Researcher: The target is the plasmid mobilization relaxosome protein MobC from an unclassified Dysgonomonas, possibly just one domain of it: MTAKDYALLKGKAEKLGMKVTQYAREMTLKGSIKSRFTLEELDLMRKLSGMGNNLNQIAKKANQAGLPNTAMEVIVIMNQFKKLLDDR

The starting binder is a 90-residue miniprotein: MSKIEKIKKKFRKASKKVLKARKKALKSLAIINEASALIESGLVSKKEEKELRKEKAKATKRFNKNNDVIQAKAEEIAALINEFIEELKS

Here is the predicted structure of the unmutated complex.
Amino acid sequence: MTAKDYALLKGKAEKLGMKVTQYAREMTLKGSIKSRFTLEELDLMRKLSGMGNNLNQIAKKANQAGLPNTAMEVIVIMNQFKKLLDDR
Amino acid sequence: MSKIEKIKKKFRKASKKVLKARKKALKSLAIINEASALIESGLVSKKEEKELRKEKAKATKRFNKNNDVIQAKAEEIAALINEFIEELKS
């Protein structure tokens, strides 16, 4: 494996918040299982599902915690989703 | 128009409504807090207190209305996120 290949792998792992060794292990397991999604796509789906669940919980709490916190939590998730949506 | 483009369009509309409703809700909250402080000060007449309570009640209605808008749009955006997940799977 070249230094250039290692730097690319390290960059991909860092984007996912993973150690390089962890990322390499997950890619090997993915190859064995024949998933039709990349690790990056699976991570994206996990993040999106979490955002959706958080929005639903915030919507249920709207009457309690006072508007500033509730509205800001929605806006944070809106901005996160906007970034992911703009990449497609 | 693609499915992702439709999701983007609906998301932009919902996001705009969240931001607008937050702005209106914060404006109403400022009125509520100011009225409450004056009432609690004990420095206003009974006539003035009555008027402050009327204004506070109106602002409270607007605050609750805009909070309901934010809640409804949060649910809409959650549904759009689920639509996007399904599109990624297809």

Where does it sit?

Modeller: Its two helices cover a largely hydrophobic, helical surface that includes target Leu48, Leu55, Val74, Met78, Phe81 and Leu85. Every structure and binding outcome here is computed from a model, not measured.

Researcher: With that design as the baseline, the first candidate changes phenylalanine 11 to leucine and isoleucine 85 to valine. What happens?

Modeller: Binder Phe11 rests against target Met78, Phe81, Lys82 and Leu85, and binder Ile85 against target Leu48 and Ser49. The candidate is predicted to bind far more weakly, with no reliable placement. Shrinking both side chains may loosen the hydrophobic fit.

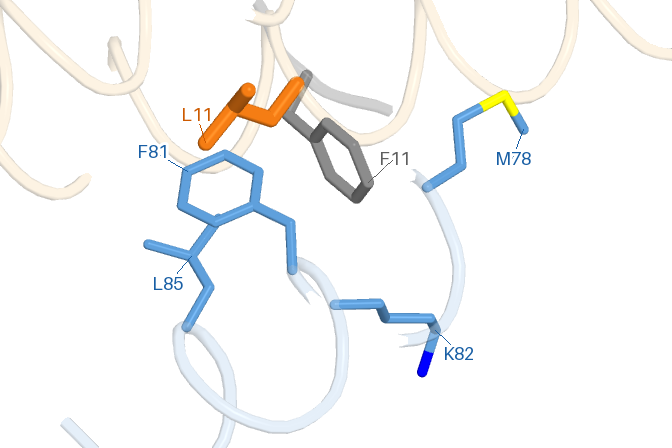
Phenylalanine 11 to leucine, overlaid on the baseline pose, with the old side chain gray, the new orange, and target Met78, Phe81, Lys82 and Leu85 blue. The close-ups each come from a single predicted structure, whose polar contacts are dashed; the text counts only contacts that most of the models share.

Researcher: What about phenylalanine 63 to asparagine, leucine 80 to histidine and leucine 88 to alanine?

Modeller: In the binder, Phe63 has no stable contact, Leu80 grazes target Phe81, and Leu88 meets target Leu44 and Arg88. The predicted effect is strongly negative. No dependable pose emerges, perhaps because all three changes remove hydrophobic surface.

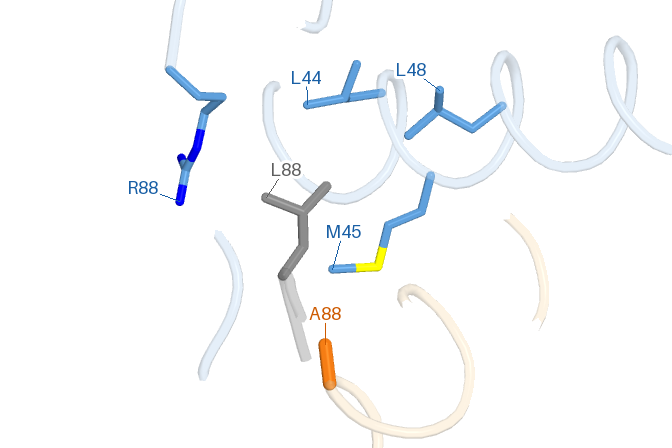
Leucine 88 to alanine, overlaid on the baseline pose near target Leu44 and Arg88.

Researcher: And alanine 78 to valine, isoleucine 81 to methionine and leucine 88 to glutamate?

Modeller: Binder Ala78 faces target Gly52 and Leu55, Ile81 meets target Leu48, Met51 and Phe81, and Leu88 meets target Leu44 and Arg88. This is expected to reduce affinity greatly. Binder Glu88 forms a salt bridge with target Arg88, but Val78 loses target Gly52 and Met81 loses target Leu48, suggesting a poorer central fit.

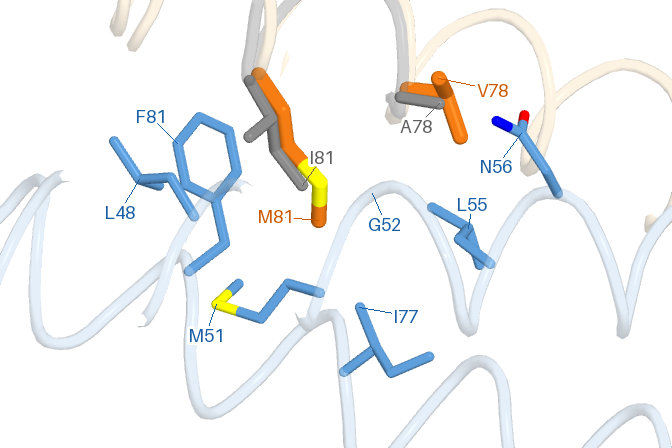
Isoleucine 81 to methionine and alanine 78 to valine, beside target Leu48, Gly52 and Leu55.

Researcher: Lysine 8 to tyrosine, with leucine 26 to methionine?

Modeller: Binder Lys8 touches target Leu85 and hydrogen-bonds to the target's Arg88 backbone, while binder Leu26 brushes target Pro68. Predicted binding is much weaker. The placement is uncertain, so losing that hydrogen bond is only a possible cause.

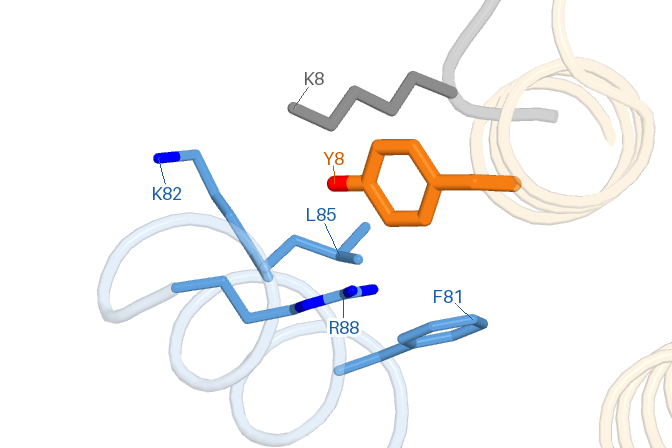
Lysine 8 to tyrosine, near target Leu85 and Arg88.

Researcher: How about phenylalanine 11 to tyrosine, valine 18 to leucine and arginine 22 to leucine?

Modeller: Binder Phe11 covers the patch around target Phe81, Val18 meets target Val74 and Met78, and Arg22 meets target Ala71 and Met72. A large reduction in affinity is expected. The binder sits differently, with Tyr11 at target Leu67 and Pro68, Leu18 at target Leu55, and Leu22 at target Ile77. No single change can be blamed.

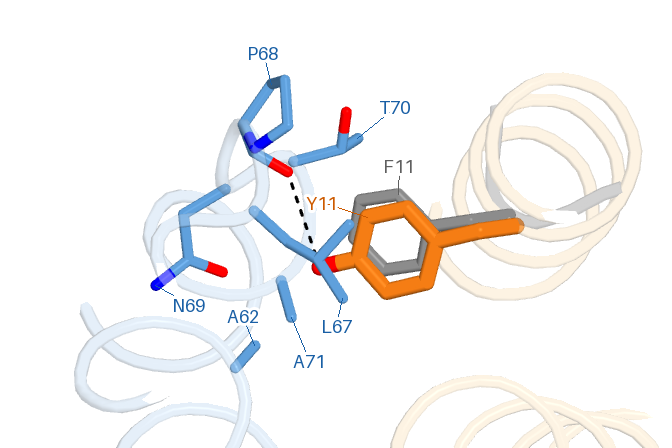
Phenylalanine 11 to tyrosine, with the old binder overlaid on the new pose near target Leu67 and Pro68.

Researcher: Valine 18 to leucine, paired with phenylalanine 84 to leucine?

Modeller: Binder Val18 touches target Val74 and Met78, and Phe84 spans target Leu48, Phe81, Leu85 and Arg88. The predicted effect is strongly negative, leaving no convincing pose. Both replacements are hydrophobic, so shape probably matters too.

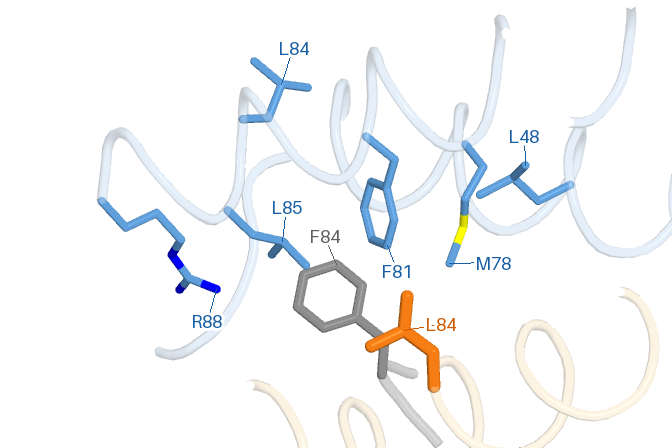
Phenylalanine 84 to leucine, among target Leu48, Phe81 and Leu85.

Researcher: What of isoleucine 7 to methionine, leucine 88 to histidine and lysine 89 to arginine?

Modeller: Binder Ile7 touches target Leu85, and Leu88 touches target Leu44 and Arg88. Binder Lys89 lies against target Phe37 and Met45, with a backbone hydrogen bond to target Arg36. This candidate is predicted to bind far more weakly. Binder Met7 and Arg89 hold no stable contacts and His88 moves to target Phe37, suggesting this end loosens.

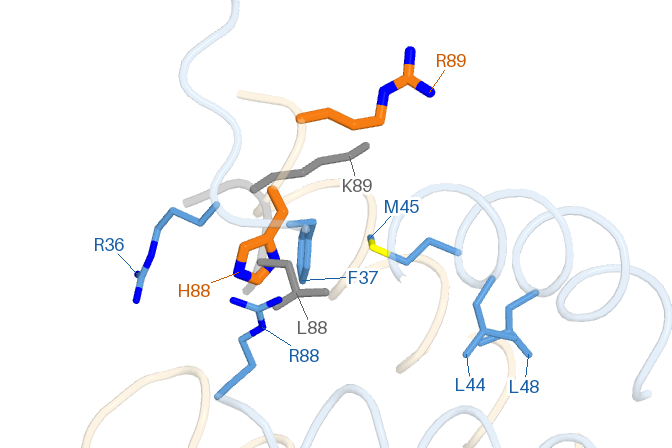
Leucine 88 to histidine and lysine 89 to arginine, near target Arg36, Phe37 and Leu44.

Researcher: Alanine 25 to glutamate, isoleucine 81 to leucine and phenylalanine 84 to leucine?

Modeller: Binder Ala25 has no regular partner, while Ile81 and Phe84 share target Leu48 and Phe81. The changes are expected to reduce affinity. The pose shifts, with binder Glu25 skimming target Ala71. Binder Leu81 keeps its partners, but binder Leu84 loses target Leu85 and Arg88, plausibly for lack of the ring's reach.

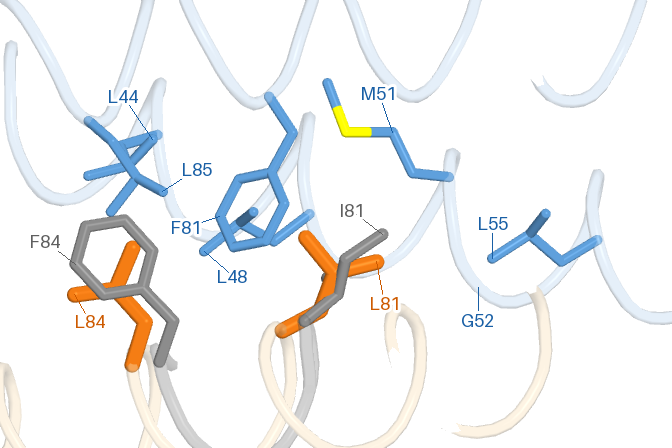
Isoleucine 81 to leucine and phenylalanine 84 to leucine, beside target Leu48, Phe81 and Leu85.

Researcher: Phenylalanine 11 to histidine, arginine 22 to histidine and asparagine 67 to glutamine?

Modeller: Binder Phe11 covers the patch around target Phe81, Arg22 meets target Ala71 and Met72, and Asn67 grazes target Asn63 and Leu67. This candidate is predicted to bind more tightly and becomes the baseline. Binder His11 keeps the patch and hydrogen-bonds to the target's Met78 backbone, His22 adds target Ile75, and Gln67 hydrogen-bonds to the target's Leu67 backbone. Adding polar bonds while preserving packing may explain the gain.

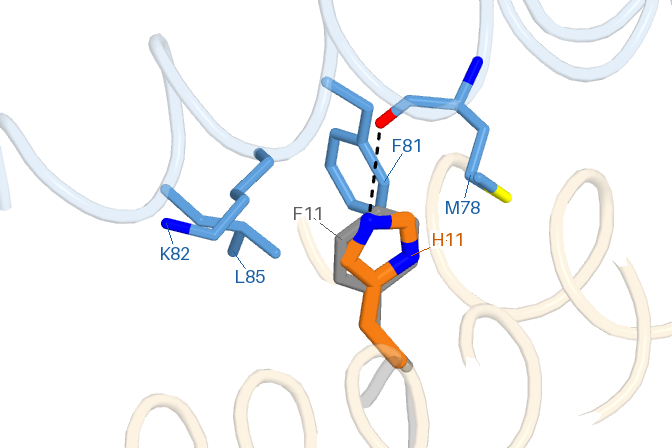
Phenylalanine 11 to histidine, beside target Met78, Phe81, Lys82 and Leu85.

Researcher: How do isoleucine 77 to valine and leucine 88 to alanine fare?

Modeller: Binder Ile77 contacts target Leu55 and Met78, and Leu88 contacts target Leu44. The predicted effect is strongly negative. Binder Val77 retains its partners, but Ala88 makes only glancing contacts and His11 loses its packing against target Met78. The smaller side chains probably leave gaps.

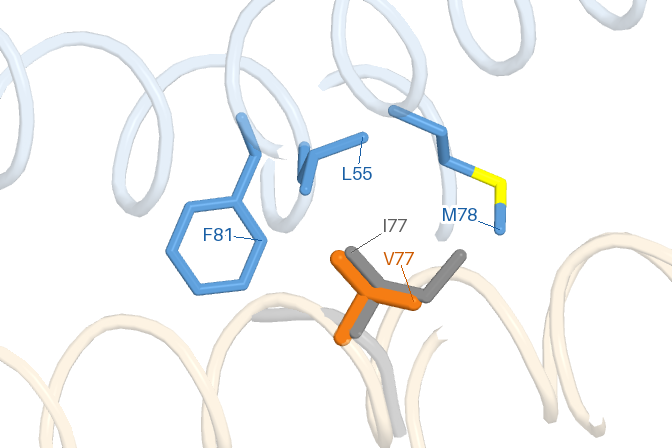
Isoleucine 77 to valine, near target Leu55, Met78 and Phe81.

Researcher: Isoleucine 4 to lysine, glutamate 75 to phenylalanine and isoleucine 81 to glycine?

Modeller: Binder Ile4 touches target Arg88, Glu75 touches target Ala59, and Ile81 sits among target Leu48, Met51, Gly52 and Phe81. Affinity is expected to fall sharply. Binder Lys4 hydrogen-bonds to the target's Arg88 backbone, but Phe75 and Gly81 hardly reach the target. Glycine likely leaves a cavity and destabilizes the helix.

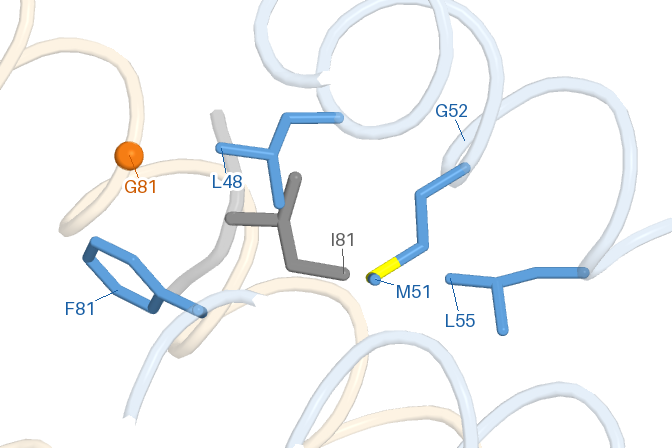
Isoleucine 81 to glycine, among target Leu48, Met51, Gly52 and Phe81.

Researcher: And isoleucine 4 to valine, valine 18 to glycine and lysine 89 to arginine?

Modeller: Binder Ile4 meets target Arg88, Val18 meets target Ile75 and Met78, and Lys89 meets target Arg36, Phe37 and Met45. The candidate is predicted to bind more weakly. Binder Val4 and Gly18 make only faint contact, and Arg89 lacks the hydrogen bond to target Arg36. Each loss could contribute.

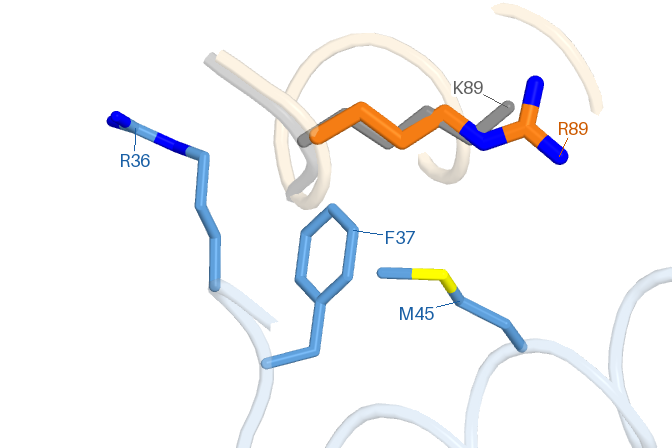
Lysine 89 to arginine, beside target Arg36, Phe37 and Met45.

Researcher: Histidine 11 to leucine, glutamine 71 to valine and lysine 89 to methionine?

Modeller: Binder His11 bonds to target Met78 within its patch, Gln71 touches target Ala62, and Lys89 meets target Arg36, Phe37 and Met45. The predicted effect is about neutral, so the baseline stays. Binder Leu11 keeps only target Phe81 and Lys82, Val71 meets target Ala59, and Met89 keeps only target Met45. New contacts from binder Ile7 to target Phe81 and binder Val18 to target Val74 may compensate.

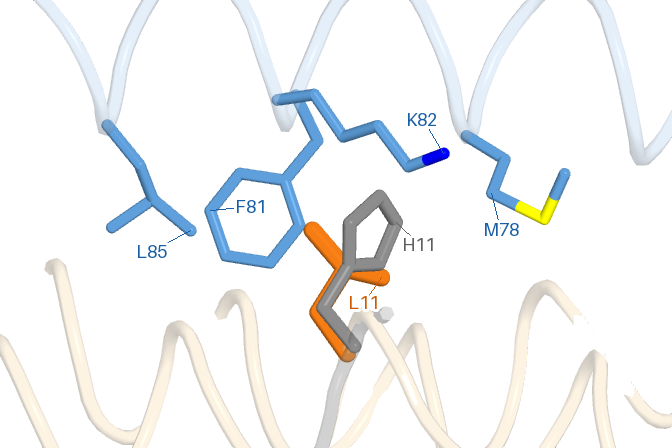
Histidine 11 to leucine, near target Met78, Phe81 and Lys82.

Researcher: What about isoleucine 4 to aspartate, glutamate 75 to lysine and leucine 80 to arginine?

Modeller: The original residues touch target Arg88, Ala59 and Phe81, respectively. These changes are expected to reduce affinity greatly, and no trustworthy pose results. Placing a charge beside target Phe81 may be part of the cost.

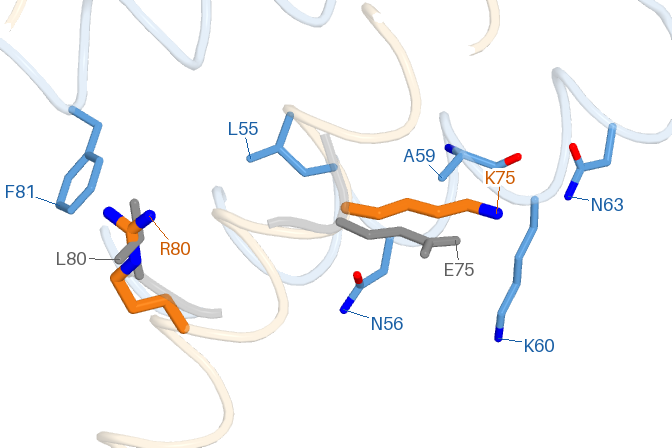
Leucine 80 to arginine and glutamate 75 to lysine, overlaid on the baseline pose near target Ala59, Lys60 and Phe81.

Researcher: Histidine 11 to phenylalanine, glutamine 67 to leucine and lysine 89 to methionine?

Modeller: The original residues hydrogen-bond with target Met78, Leu67 and Arg36, respectively. The predicted effect is negative. Binder Met89 preserves that position's contacts, whereas Phe11 and the binder's Leu67 touch the target without hydrogen bonds, suggesting those bonds help.

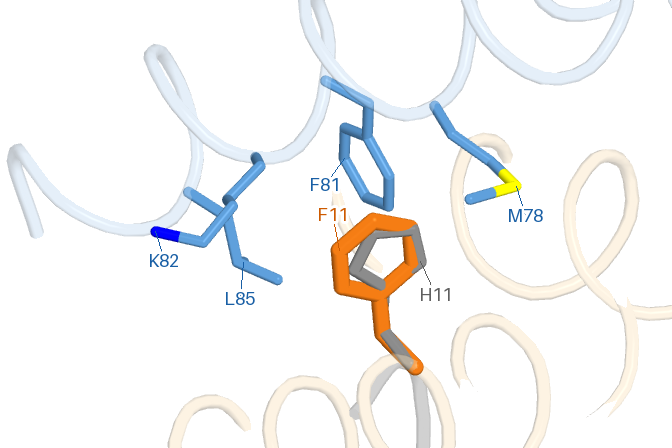
Histidine 11 to phenylalanine, with the old binder overlaid on the new pose near target Met78 and Phe81.

Researcher: Leucine 29 to alanine and glutamate 75 to alanine?

Modeller: Binder Leu29 has no lasting target contact, and Glu75 rests against target Ala59. The pair is expected to enhance affinity and joins the baseline. Binder Ala29 shows no lasting contact here either, Ala75 skims target Asn56 and Ala59, and Val18 regains target Val74. These contacts do not clearly explain the gain.

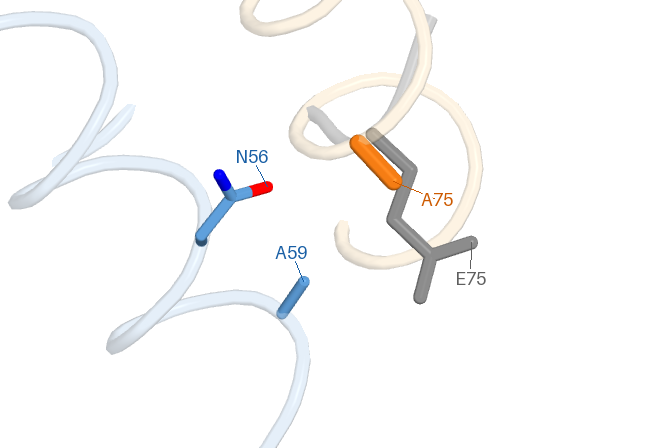
Glutamate 75 to alanine, near target Asn56 and Ala59.

Researcher: Histidine 11 to tyrosine, arginine 12 to glutamate and alanine 21 to histidine?

Modeller: Binder His11 covers target Met78, Phe81, Lys82 and Leu85, while Arg12 and Ala21 lack stable partners. This candidate is predicted to bind more tightly and becomes the baseline. Binder Tyr11 keeps the patch and the backbone hydrogen bond, and Glu12 forms a salt bridge with target Lys82. Binder His21 stays unengaged, and Ile7 loses target Leu85. The charge pairing plausibly helps, though its effect is not isolated.

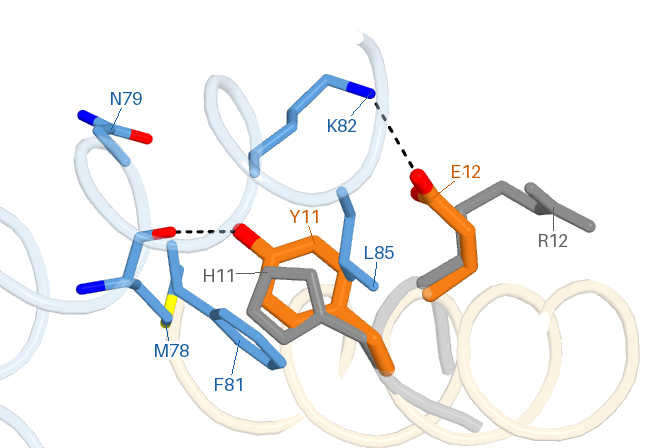
Histidine 11 to tyrosine and arginine 12 to glutamate, beside target Met78 and Lys82.

Researcher: Which design is best overall?

Modeller: That last candidate, which is predicted to bind far more tightly than the start: MSKIEKIKKKYEKASKKVLKHHKKALKSAAIINEASALIESGLVSKKEEKELRKEKAKATKRFNKNQDVIQAKAAEIAALINEFIEELKS

It carries forward Tyr11, Glu12, His21, His22, Ala29, Gln67 and Ala75. In its confidently modelled interface, binder Ala29, Ile32, Asn33 and Phe63 also meet the loop around target Gly66. Binder Gln67 lies against target Asn63, without its earlier hydrogen bond.

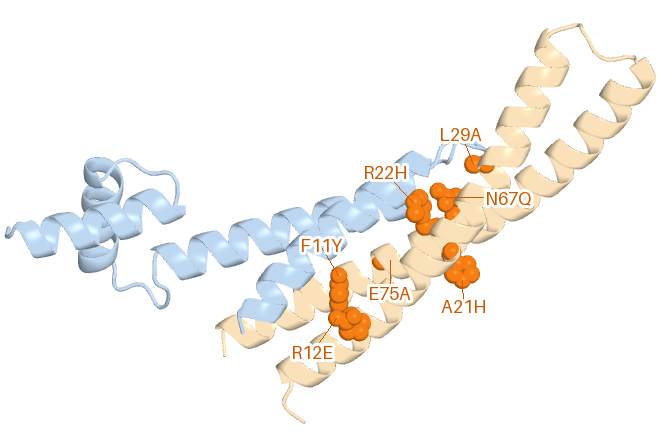
The final complex, with the target pale blue, the binder pale orange and side chains that differ from the start as orange spheres.

Researcher: So what does this target want from a binder?

Modeller: The predictions favor a closely fitted hydrophobic face. On the binder, that means Val18, Ile77, a small Ala78, Ile81, an aromatic Phe84, Ile85 and Leu88, covering the surface around target Leu48, Leu55, Met78 and Phe81. At binder position 11 they favor a ring that can also donate a hydrogen bond, with an acidic residue at 12 facing target Lys82. Binder Lys8, Gln71 and Lys89 supply further hydrogen bonds.

They disfavor glycine at binder positions 18 or 81, leucine at 18 or 84, small or polar residues at 88, polar residues at 80, and arginine at 89. Every candidate combines changes, so these preferences are inferences, and context matters: binder Tyr11 appears in both a large predicted loss and the best design.